# Changing a nanobody against a Rhizobium MurR/RpiR regulator

The starting design is a 113-residue nanobody lying against a mostly helical surface of a MurR/RpiR family transcriptional regulator from an unclassified Rhizobium. All structures and binding changes here are computed, and none is confirmed by measurement.

Target, possibly a single domain: MVRAQSRLCAPKDLEAFRQMIATRLLVFPDRSERVARLALDRPEAIAFGTLQSVARECAVANTTVFRAAQAAGFDGFADFRMMFIRHVRSRHKEK

Starting nanobody: QVQLQESGGGLVQPGGSLRLSCAASGTSSRLLIVGWYRQAPGKERELVASIIRNGRTYYAESVEGRFTISRDNVKNTLYLQMNSLKPEDTAMYYCRDFFGYSWGQGTQVTVSS

This is the structural model for those sequences.
Amino acid sequence: MVRAQSRLCAPKDLEAFRQMIATRLLVFPDRSERVARLALDRPEAIAFGTLQSVARECAVANTTVFRAAQAAGFDGFADFRMMFIRHVRSRHKEK
Amino acid sequence: QVQLQESGGGLVQPGGSLRLSCAASGTSSRLLIVGWYRQAPGKERELVASIIRNGRTYYAESVEGRFTISRDNVKNTLYLQMNSLKPEDTAMYYCRDFFGYSWGQGTQVTVSS
Repeated sequence: MVRAQSRLCAPKDLEAFRQMIATRLLVFPDRSERVARLALDRPEAIAFGTLQSVARECAVANTTVFRAAQAAGFDGFADFRMMFIRHVRSRHKEK
Repeated sequence: QVQLQESGGGLVQPGGSLRLSCAASGTSSRLLIVGWYRQAPGKERELVASIIRNGRTYYAESVEGRFTISRDNVKNTLYLQMNSLKPEDTAMYYCRDFFGYSWGQGTQVTVSS
């Protein structure tokens, strides 16, 4: 079931992701918060990582990483990761 | 657990400057992502600036170029340097970890002639 909620869908870029977390539009319960903190602190860890490597770094279960991606509005880790890949590429391109 | 306390607000004239402080205590050392927020009367609280552990900063468009967030790791204190202040910057200012549970009392900034 979908309402006309594109404004509550997955963030378009890392800036939107940060803003949505900062304003509590995105909430990450329990240990999924660890994934969100890593993503903001070191986007490269997500961009170049795997579900397993991110889970290991955050000391959480693989399912927690998947659920963090869903909490952020993505279908799964691959889509979540793509936002960070784009961020890393844009930053390197400007240098 | 991190406890944050705001200070440094006051009354200034347009064009003036203020430096707000956010003293952190009880820090457990992990991923501290702090934002400065403000709330003017009758308006919703908004993020003004933030800084992550590695030092990267972010600013709202309304304050870009005028406000600077910084961190003193020796004092465990975060600062918001506010220059070229405008009447629309009048608000109660709060600092909070992005994932923090509650708000402090804040520090009032009033910009008027």

Numbering is sequential along each chain, not an antibody scheme.

In CDR3, F98 and F99 cover a patch around target I21, A22 and L40, while D97 forms a salt bridge with target R37. CDR1's I33 touches target L40, CDR2's Y58 hydrogen-bonds to target E15 and Q19, and framework Y37 hydrogen-bonds to the target's A22 backbone.

Every change is in the nanobody. Each variant is built on and compared with the reference, the best design so far.

## R53→I, Y58→K and R96→V

This variant is predicted to bind far worse, with no reliable pose. It removes Y58's hydrogen bonds to target E15 and Q19, R96's bond to the target's A22 backbone, and R53's faint contact with target D41. Any of these could matter.

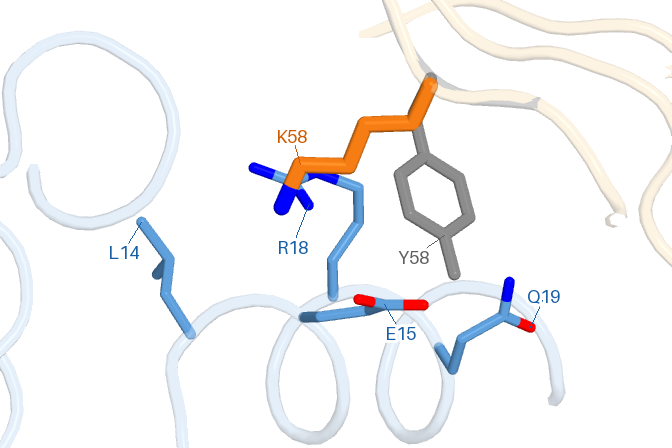
Y58→K overlaid on the reference pose near target E15, R18 and Q19, with the old side chain gray, the new one orange and target residues blue. Throughout, dashed lines are the polar contacts of just the one model drawn; a bond that most other predictions lack is treated as absent in the text.

## S50→W

Tryptophan at this CDR2 position is predicted to impair binding severely. S50 only grazes target R18, and the variant has no dependable pose. The large ring plausibly lacks room.

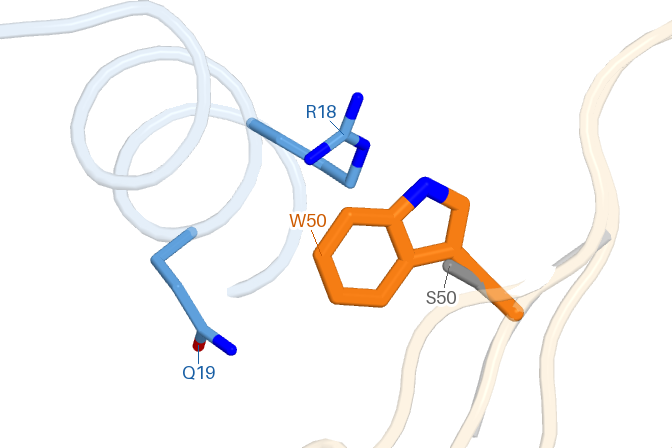
S50→W overlaid on the reference pose near target R18 and Q19.

## D97→G

This change comes out far behind in the prediction, without a settled pose. It removes the salt bridge to target R37, but glycine may also loosen CDR3, so the cause is uncertain.

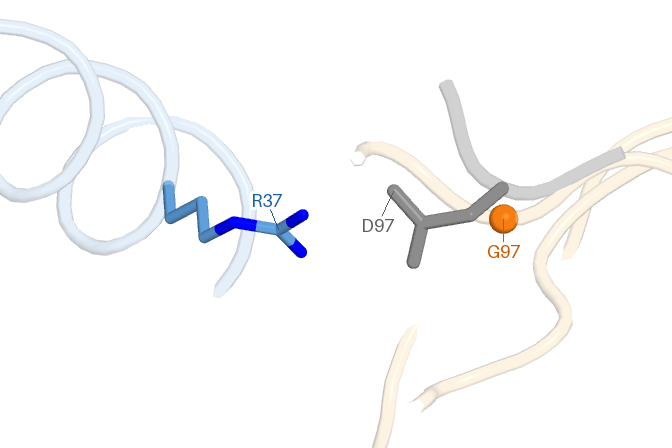
D97→G overlaid on the reference pose near target R37.

## I33→Y

Tyrosine here is predicted to improve binding and is carried forward. I33 touches only target L40, whereas Y33 keeps that contact and also packs against and hydrogen-bonds to target D41. A longer side chain with a polar tip seems to suit this mix of nonpolar and charged surface.

Nearby, I52 gains contact with target R18, and R53 with target D41. D97 loses its salt bridge, so that pairing appears dispensable.

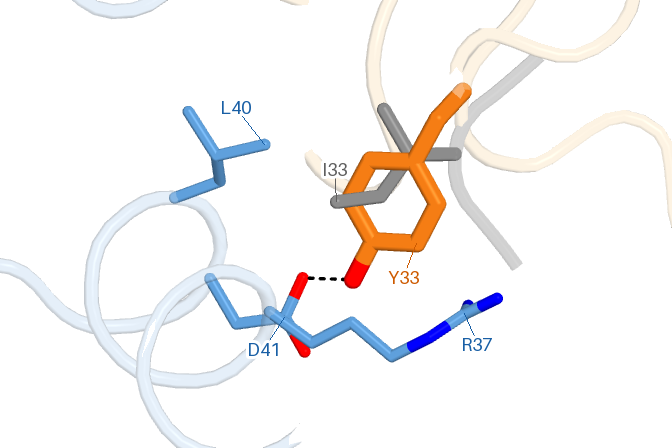
I33→Y with target R37, L40 and D41.

## R96→S, F99→Y and Y101→V

Together, these CDR3 changes are predicted to impair binding greatly, leaving no trustworthy pose. In the reference, R96 bonds to the target's A22 backbone, both it and Y101 lean on target R24, and F99 covers target I21, E33 and R37. Their separate effects are unresolved here.

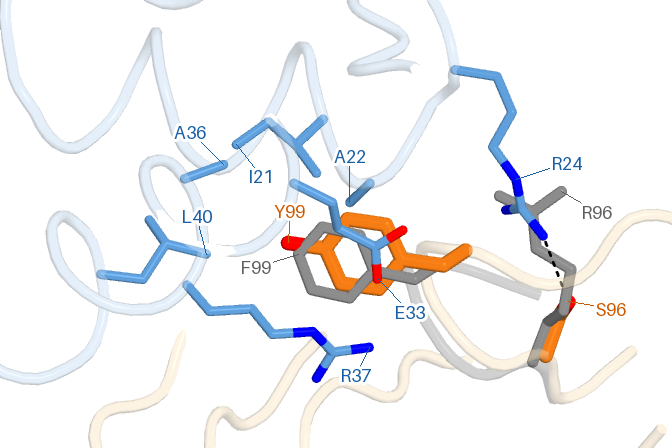
F99→Y and R96→S with target I21, A22, R24, E33 and R37.

## I52→L, N54→R and Y58→W

This CDR2 variant comes out ahead in the prediction and becomes the reference. L52 keeps the contact with target R18 and adds target L40. Where N54 hardly reaches the target, R54 forms a salt bridge with target D41, despite the like charge of target R42 nearby. W58 stays against target Q19 but gives up the tyrosine's hydrogen bond and its contact with target E15.

CDR1 also adjusts: L32 now rests on target R37 and D41, while Y33 leaves D41 and hydrogen-bonds to the target's R18 backbone. Better packing and charge pairing could both help, but no single change can take the credit.

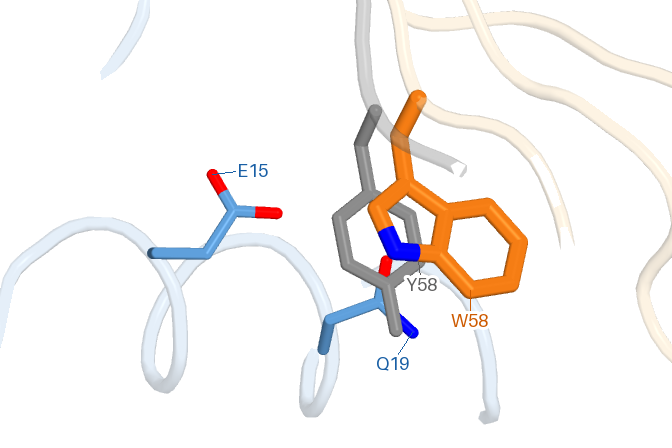
Y58→W with target E15 and Q19.

## R54→Y, F98→Y and Y101→L

The variant is predicted to bind much worse. Y98 keeps F98's contacts with target A22 and R24 and adds a hydrogen bond to target R18, while position 101 still only brushes target R24. However, Y54 makes no stable contact, L32 loses its packing, and Y33 loses its bond to the target's R18 backbone. Those losses, including R54's salt bridge, may outweigh the new hydrogen bonds.

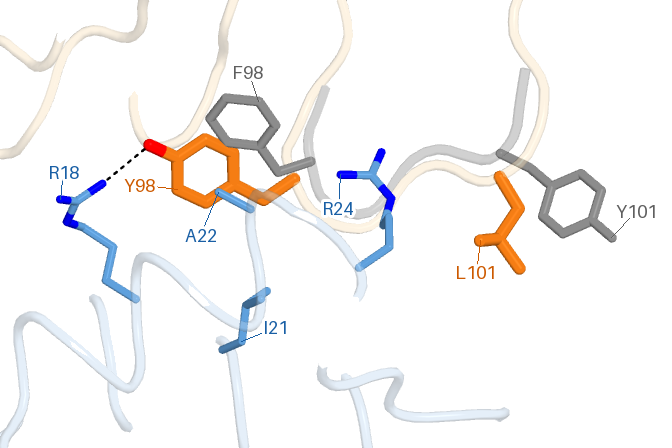
F98→Y and Y101→L with target R18, I21, A22 and R24.

## R53→Q

Glutamine puts the design far behind in the prediction, with no reliable pose. In this reference, R53 forms a salt bridge with target D41. Glutamine is polar but neutral and shorter, suggesting that charge or reach matters here.

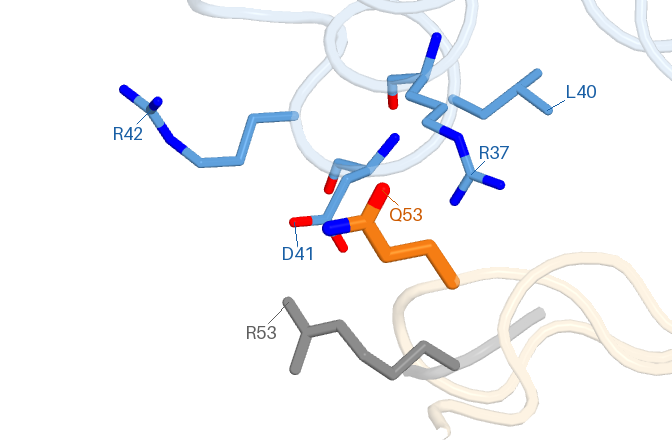
R53→Q overlaid on the reference pose near target R37, L40, D41 and R42.

## F99→K

Lysine is predicted to impair binding sharply, and no clear pose emerges. F99 sits among target I21, E33, A36, R37 and L40. Despite the acidic E33, this site probably offers mainly nonpolar surface, including the carbon stems of its charged residues.

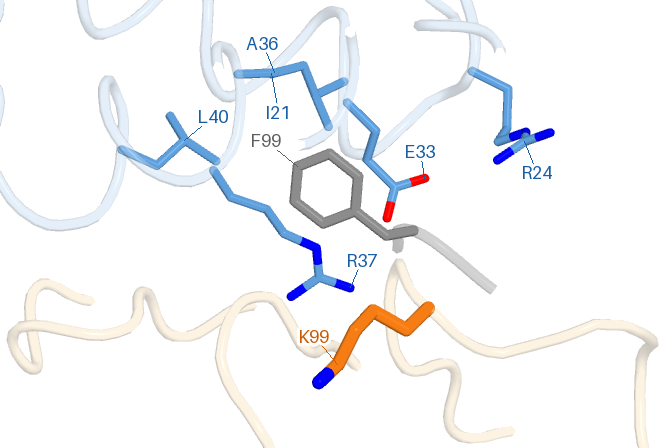
F99→K overlaid on the reference pose near target I21, E33, A36, R37 and L40.

## L52→M, R53→V and G100→T

This combination is predicted to bind far worse and lacks a dependable pose. It alters L52's packing on target R18 and L40, and adds a branched side chain where G100's backbone bonds to target R24. It also removes R53's salt bridge, which may be damaging enough, judging by R53→Q.

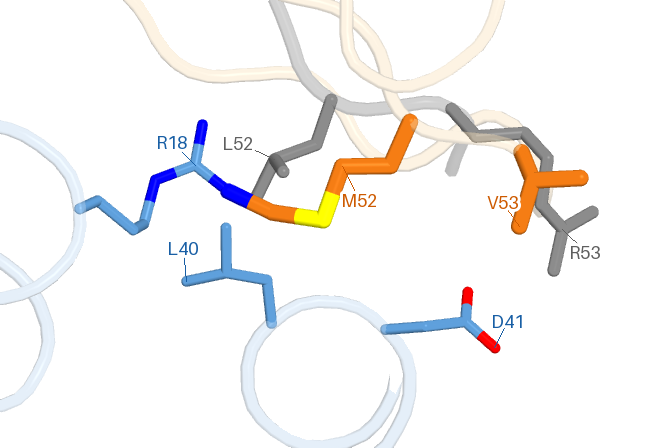
L52→M and R53→V with target R18, L40 and D41.

## L32→P, R56→K and G100→P

The prediction places this variant far behind, its pose uncertain. L32 normally lies on target R37 and D41, and G100 bonds to target R24. Proline restricts the backbone and lacks an amide hydrogen, so either loop could be disturbed. K56 keeps R56's positive charge, which lies near target R18 and R91.

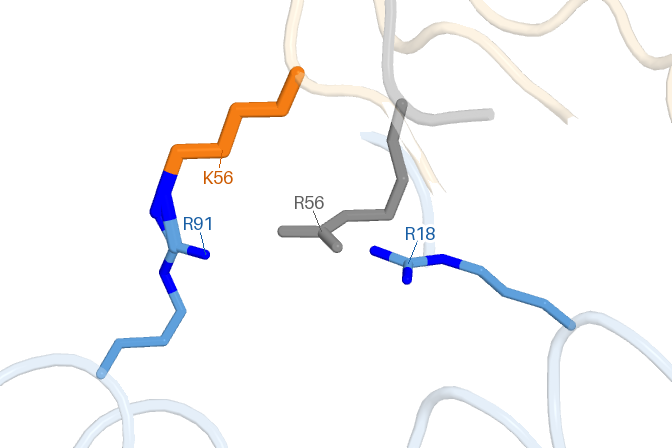
R56→K with target R18 and R91.

## F99→L

Leucine is predicted to bind much worse, with no convincing pose. Hydrophobicity alone seems insufficient: the smaller, branched side chain probably cannot cover the span between target I21, E33 and L40 as the flat ring does.

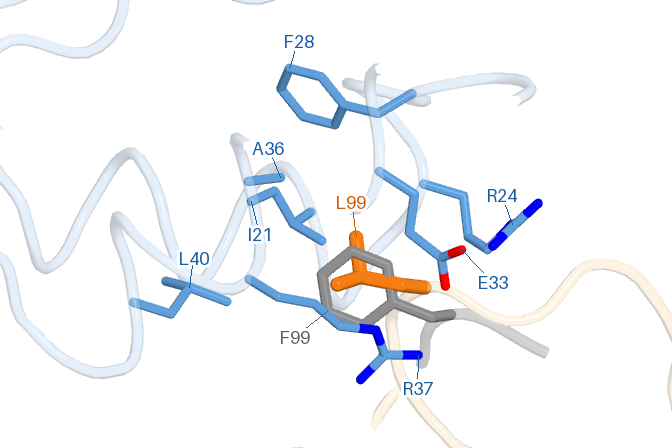
F99→L with target I21, E33, A36, R37 and L40.

## F98→W

This enlargement is predicted to impair binding heavily. F98 packs against target A22, and its backbone bonds to target R24. The variant has no reliable pose, so crowding by the larger ring is only a guess.

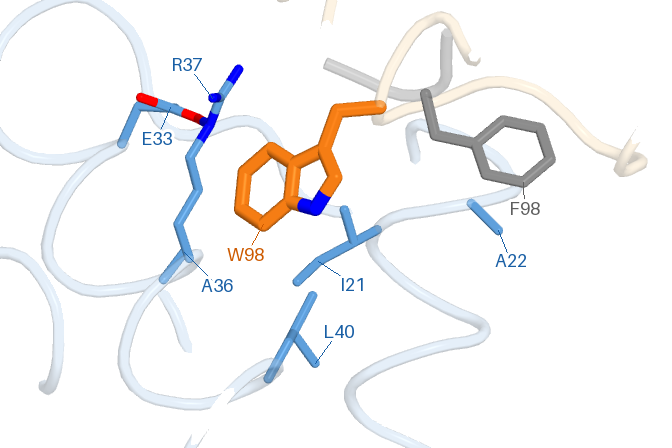
F98→W with target I21, A22, R37 and L40.

## F99→D

Aspartate comes out far behind in the prediction, without a settled pose. It removes the ring from target I21, A36 and L40, and would put a negative charge near target E33. Pairing with target R37, if possible, apparently cannot compensate.

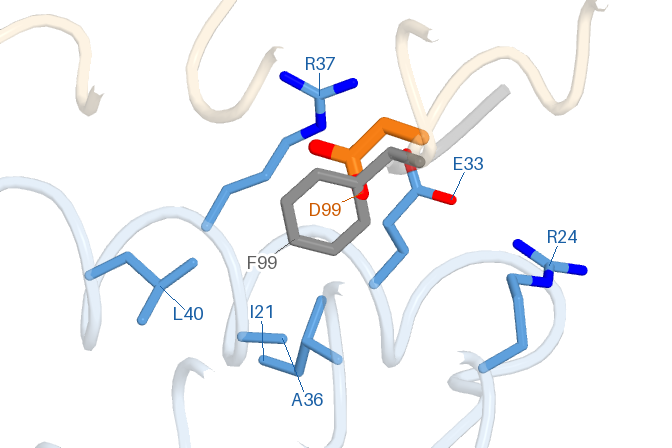
F99→D overlaid on the reference pose near target I21, E33, A36, R37 and L40.

## F99→Y

On its own, tyrosine is predicted to bind far worse, and the pose is unreliable. The only addition is a hydroxyl, which may lack room or a hydrogen-bond partner in F99's site around target I21 and A36. This could also account for the earlier variant containing Y99.

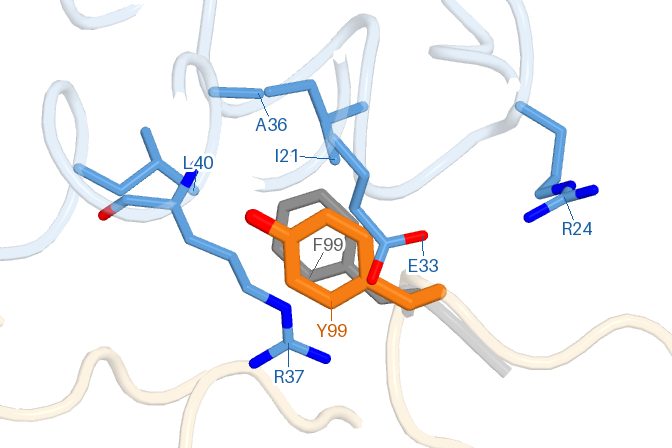
F99→Y overlaid on the reference pose near target I21, E33, A36, R37 and L40.

## R30→S, Y33→I and R54→N

These changes are predicted to impair binding greatly. Y33 spans target R18, I21, A22 and L40, whereas I33 reaches only L40. N54 loses the salt bridge to target D41, and S30 loses R30's faint contact with target R37. The pose shifts, and L32 and L52 lose packing too, suggesting that these contacts support one another.

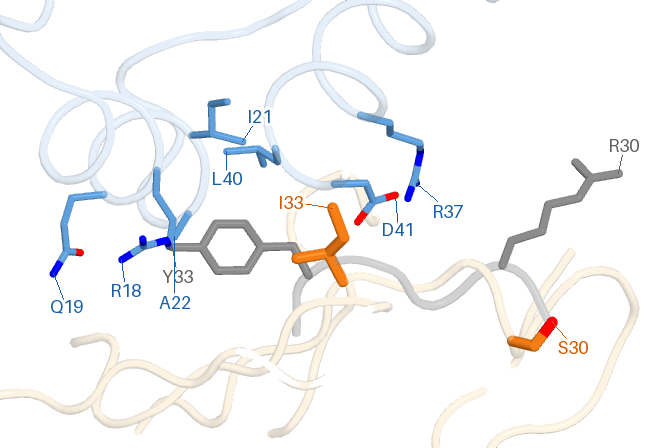
Y33→I and R30→S with target R18, I21, A22, R37 and L40.

## Y33→G

Glycine is predicted to bind worse. Y33's broad packing and its bond to the target's R18 backbone give way to a faint touch on target L40. R54 gains a salt bridge with target E44, and R96 gains contacts with target A22 and R24, which may explain why the setback is not larger.

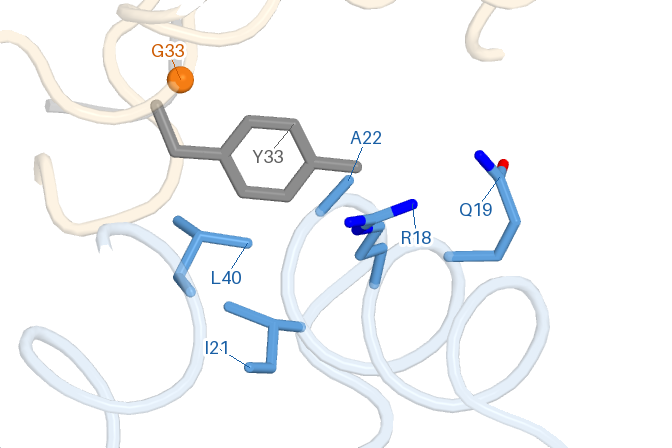
Y33→G with target R18, I21, A22 and L40.

## R54→G, R56→N and F99→Y

This variant falls far behind in the prediction and has no clear pose. It removes R54's salt bridge to target D41 and R56's positive charge near target R18 and R91. Since F99→Y alone is so damaging, little can be inferred about the other changes.

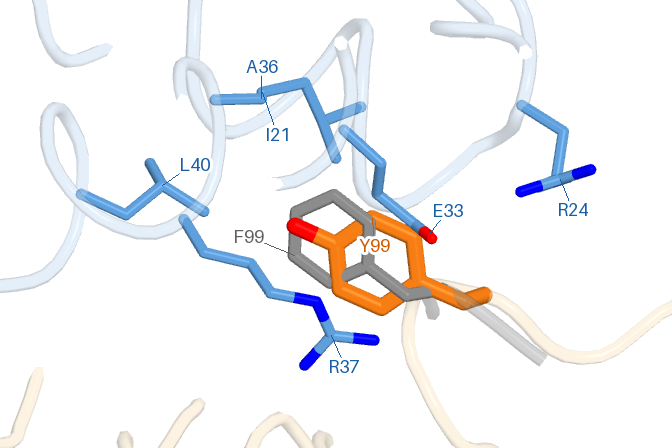
F99→Y with target I21, E33, A36, R37 and L40.

## Y33→W, R54→N and F99→W

The combination is predicted to bind far worse, with no trustworthy pose. Y33 and F99 both touch target I21 and L40, so enlarging both may crowd that patch. R54's salt bridge also goes, and the effects cannot be separated.

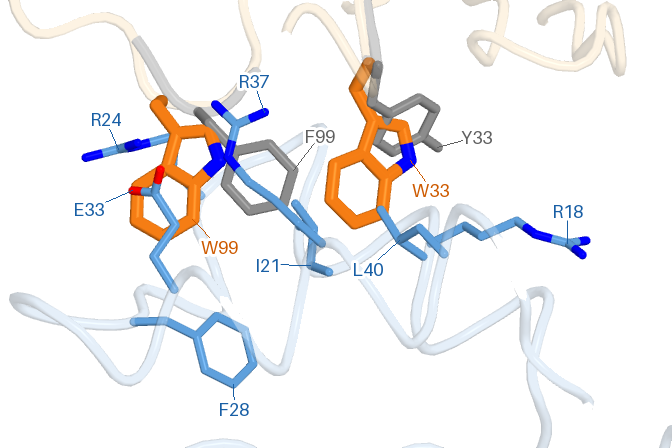
Y33→W and F99→W overlaid on the reference pose near target R18, I21, E33, R37 and L40.

## The resulting design

The best design carries I33→Y, I52→L, N54→R and Y58→W. It is predicted to bind far better than the start, with a confidently modelled interface.

Its sequence: QVQLQESGGGLVQPGGSLRLSCAASGTSSRLLYVGWYRQAPGKERELVASILRRGRTWYAESVEGRFTISRDNVKNTLYLQMNSLKPEDTAMYYCRDFFGYSWGQGTQVTVSS

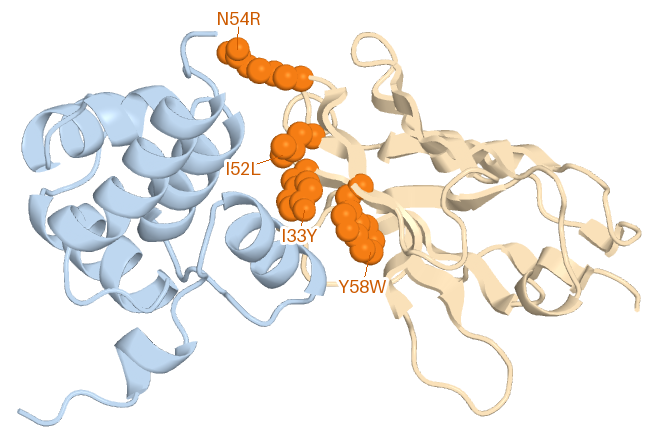
The whole final complex, with the target pale blue, the nanobody pale orange and side chains that differ from the start as orange spheres.

## What this target wants

The predictions favor aromatic coverage of the helical patch around target I21, A22, A36 and L40. Binder position 99 wants phenylalanine, as leucine, tyrosine, lysine and aspartate each fare far worse. Position 33 favors tyrosine, which combines broad packing with a hydrogen bond, and position 98 does better with phenylalanine than tryptophan.

At the edge, the predictions favor positive charge facing target D41. The evidence is direct for binder R53, while R54 is tested only in combinations. Binder L32, L52 and W58 supply surrounding packing, and the backbone at F98 and G100 bonds to target R24, though their individual contributions are unknown.

The predictions argue against tryptophan at binder position 50, glycine at 33 or 97, neutralizing R53, and changing the size or polarity of F99.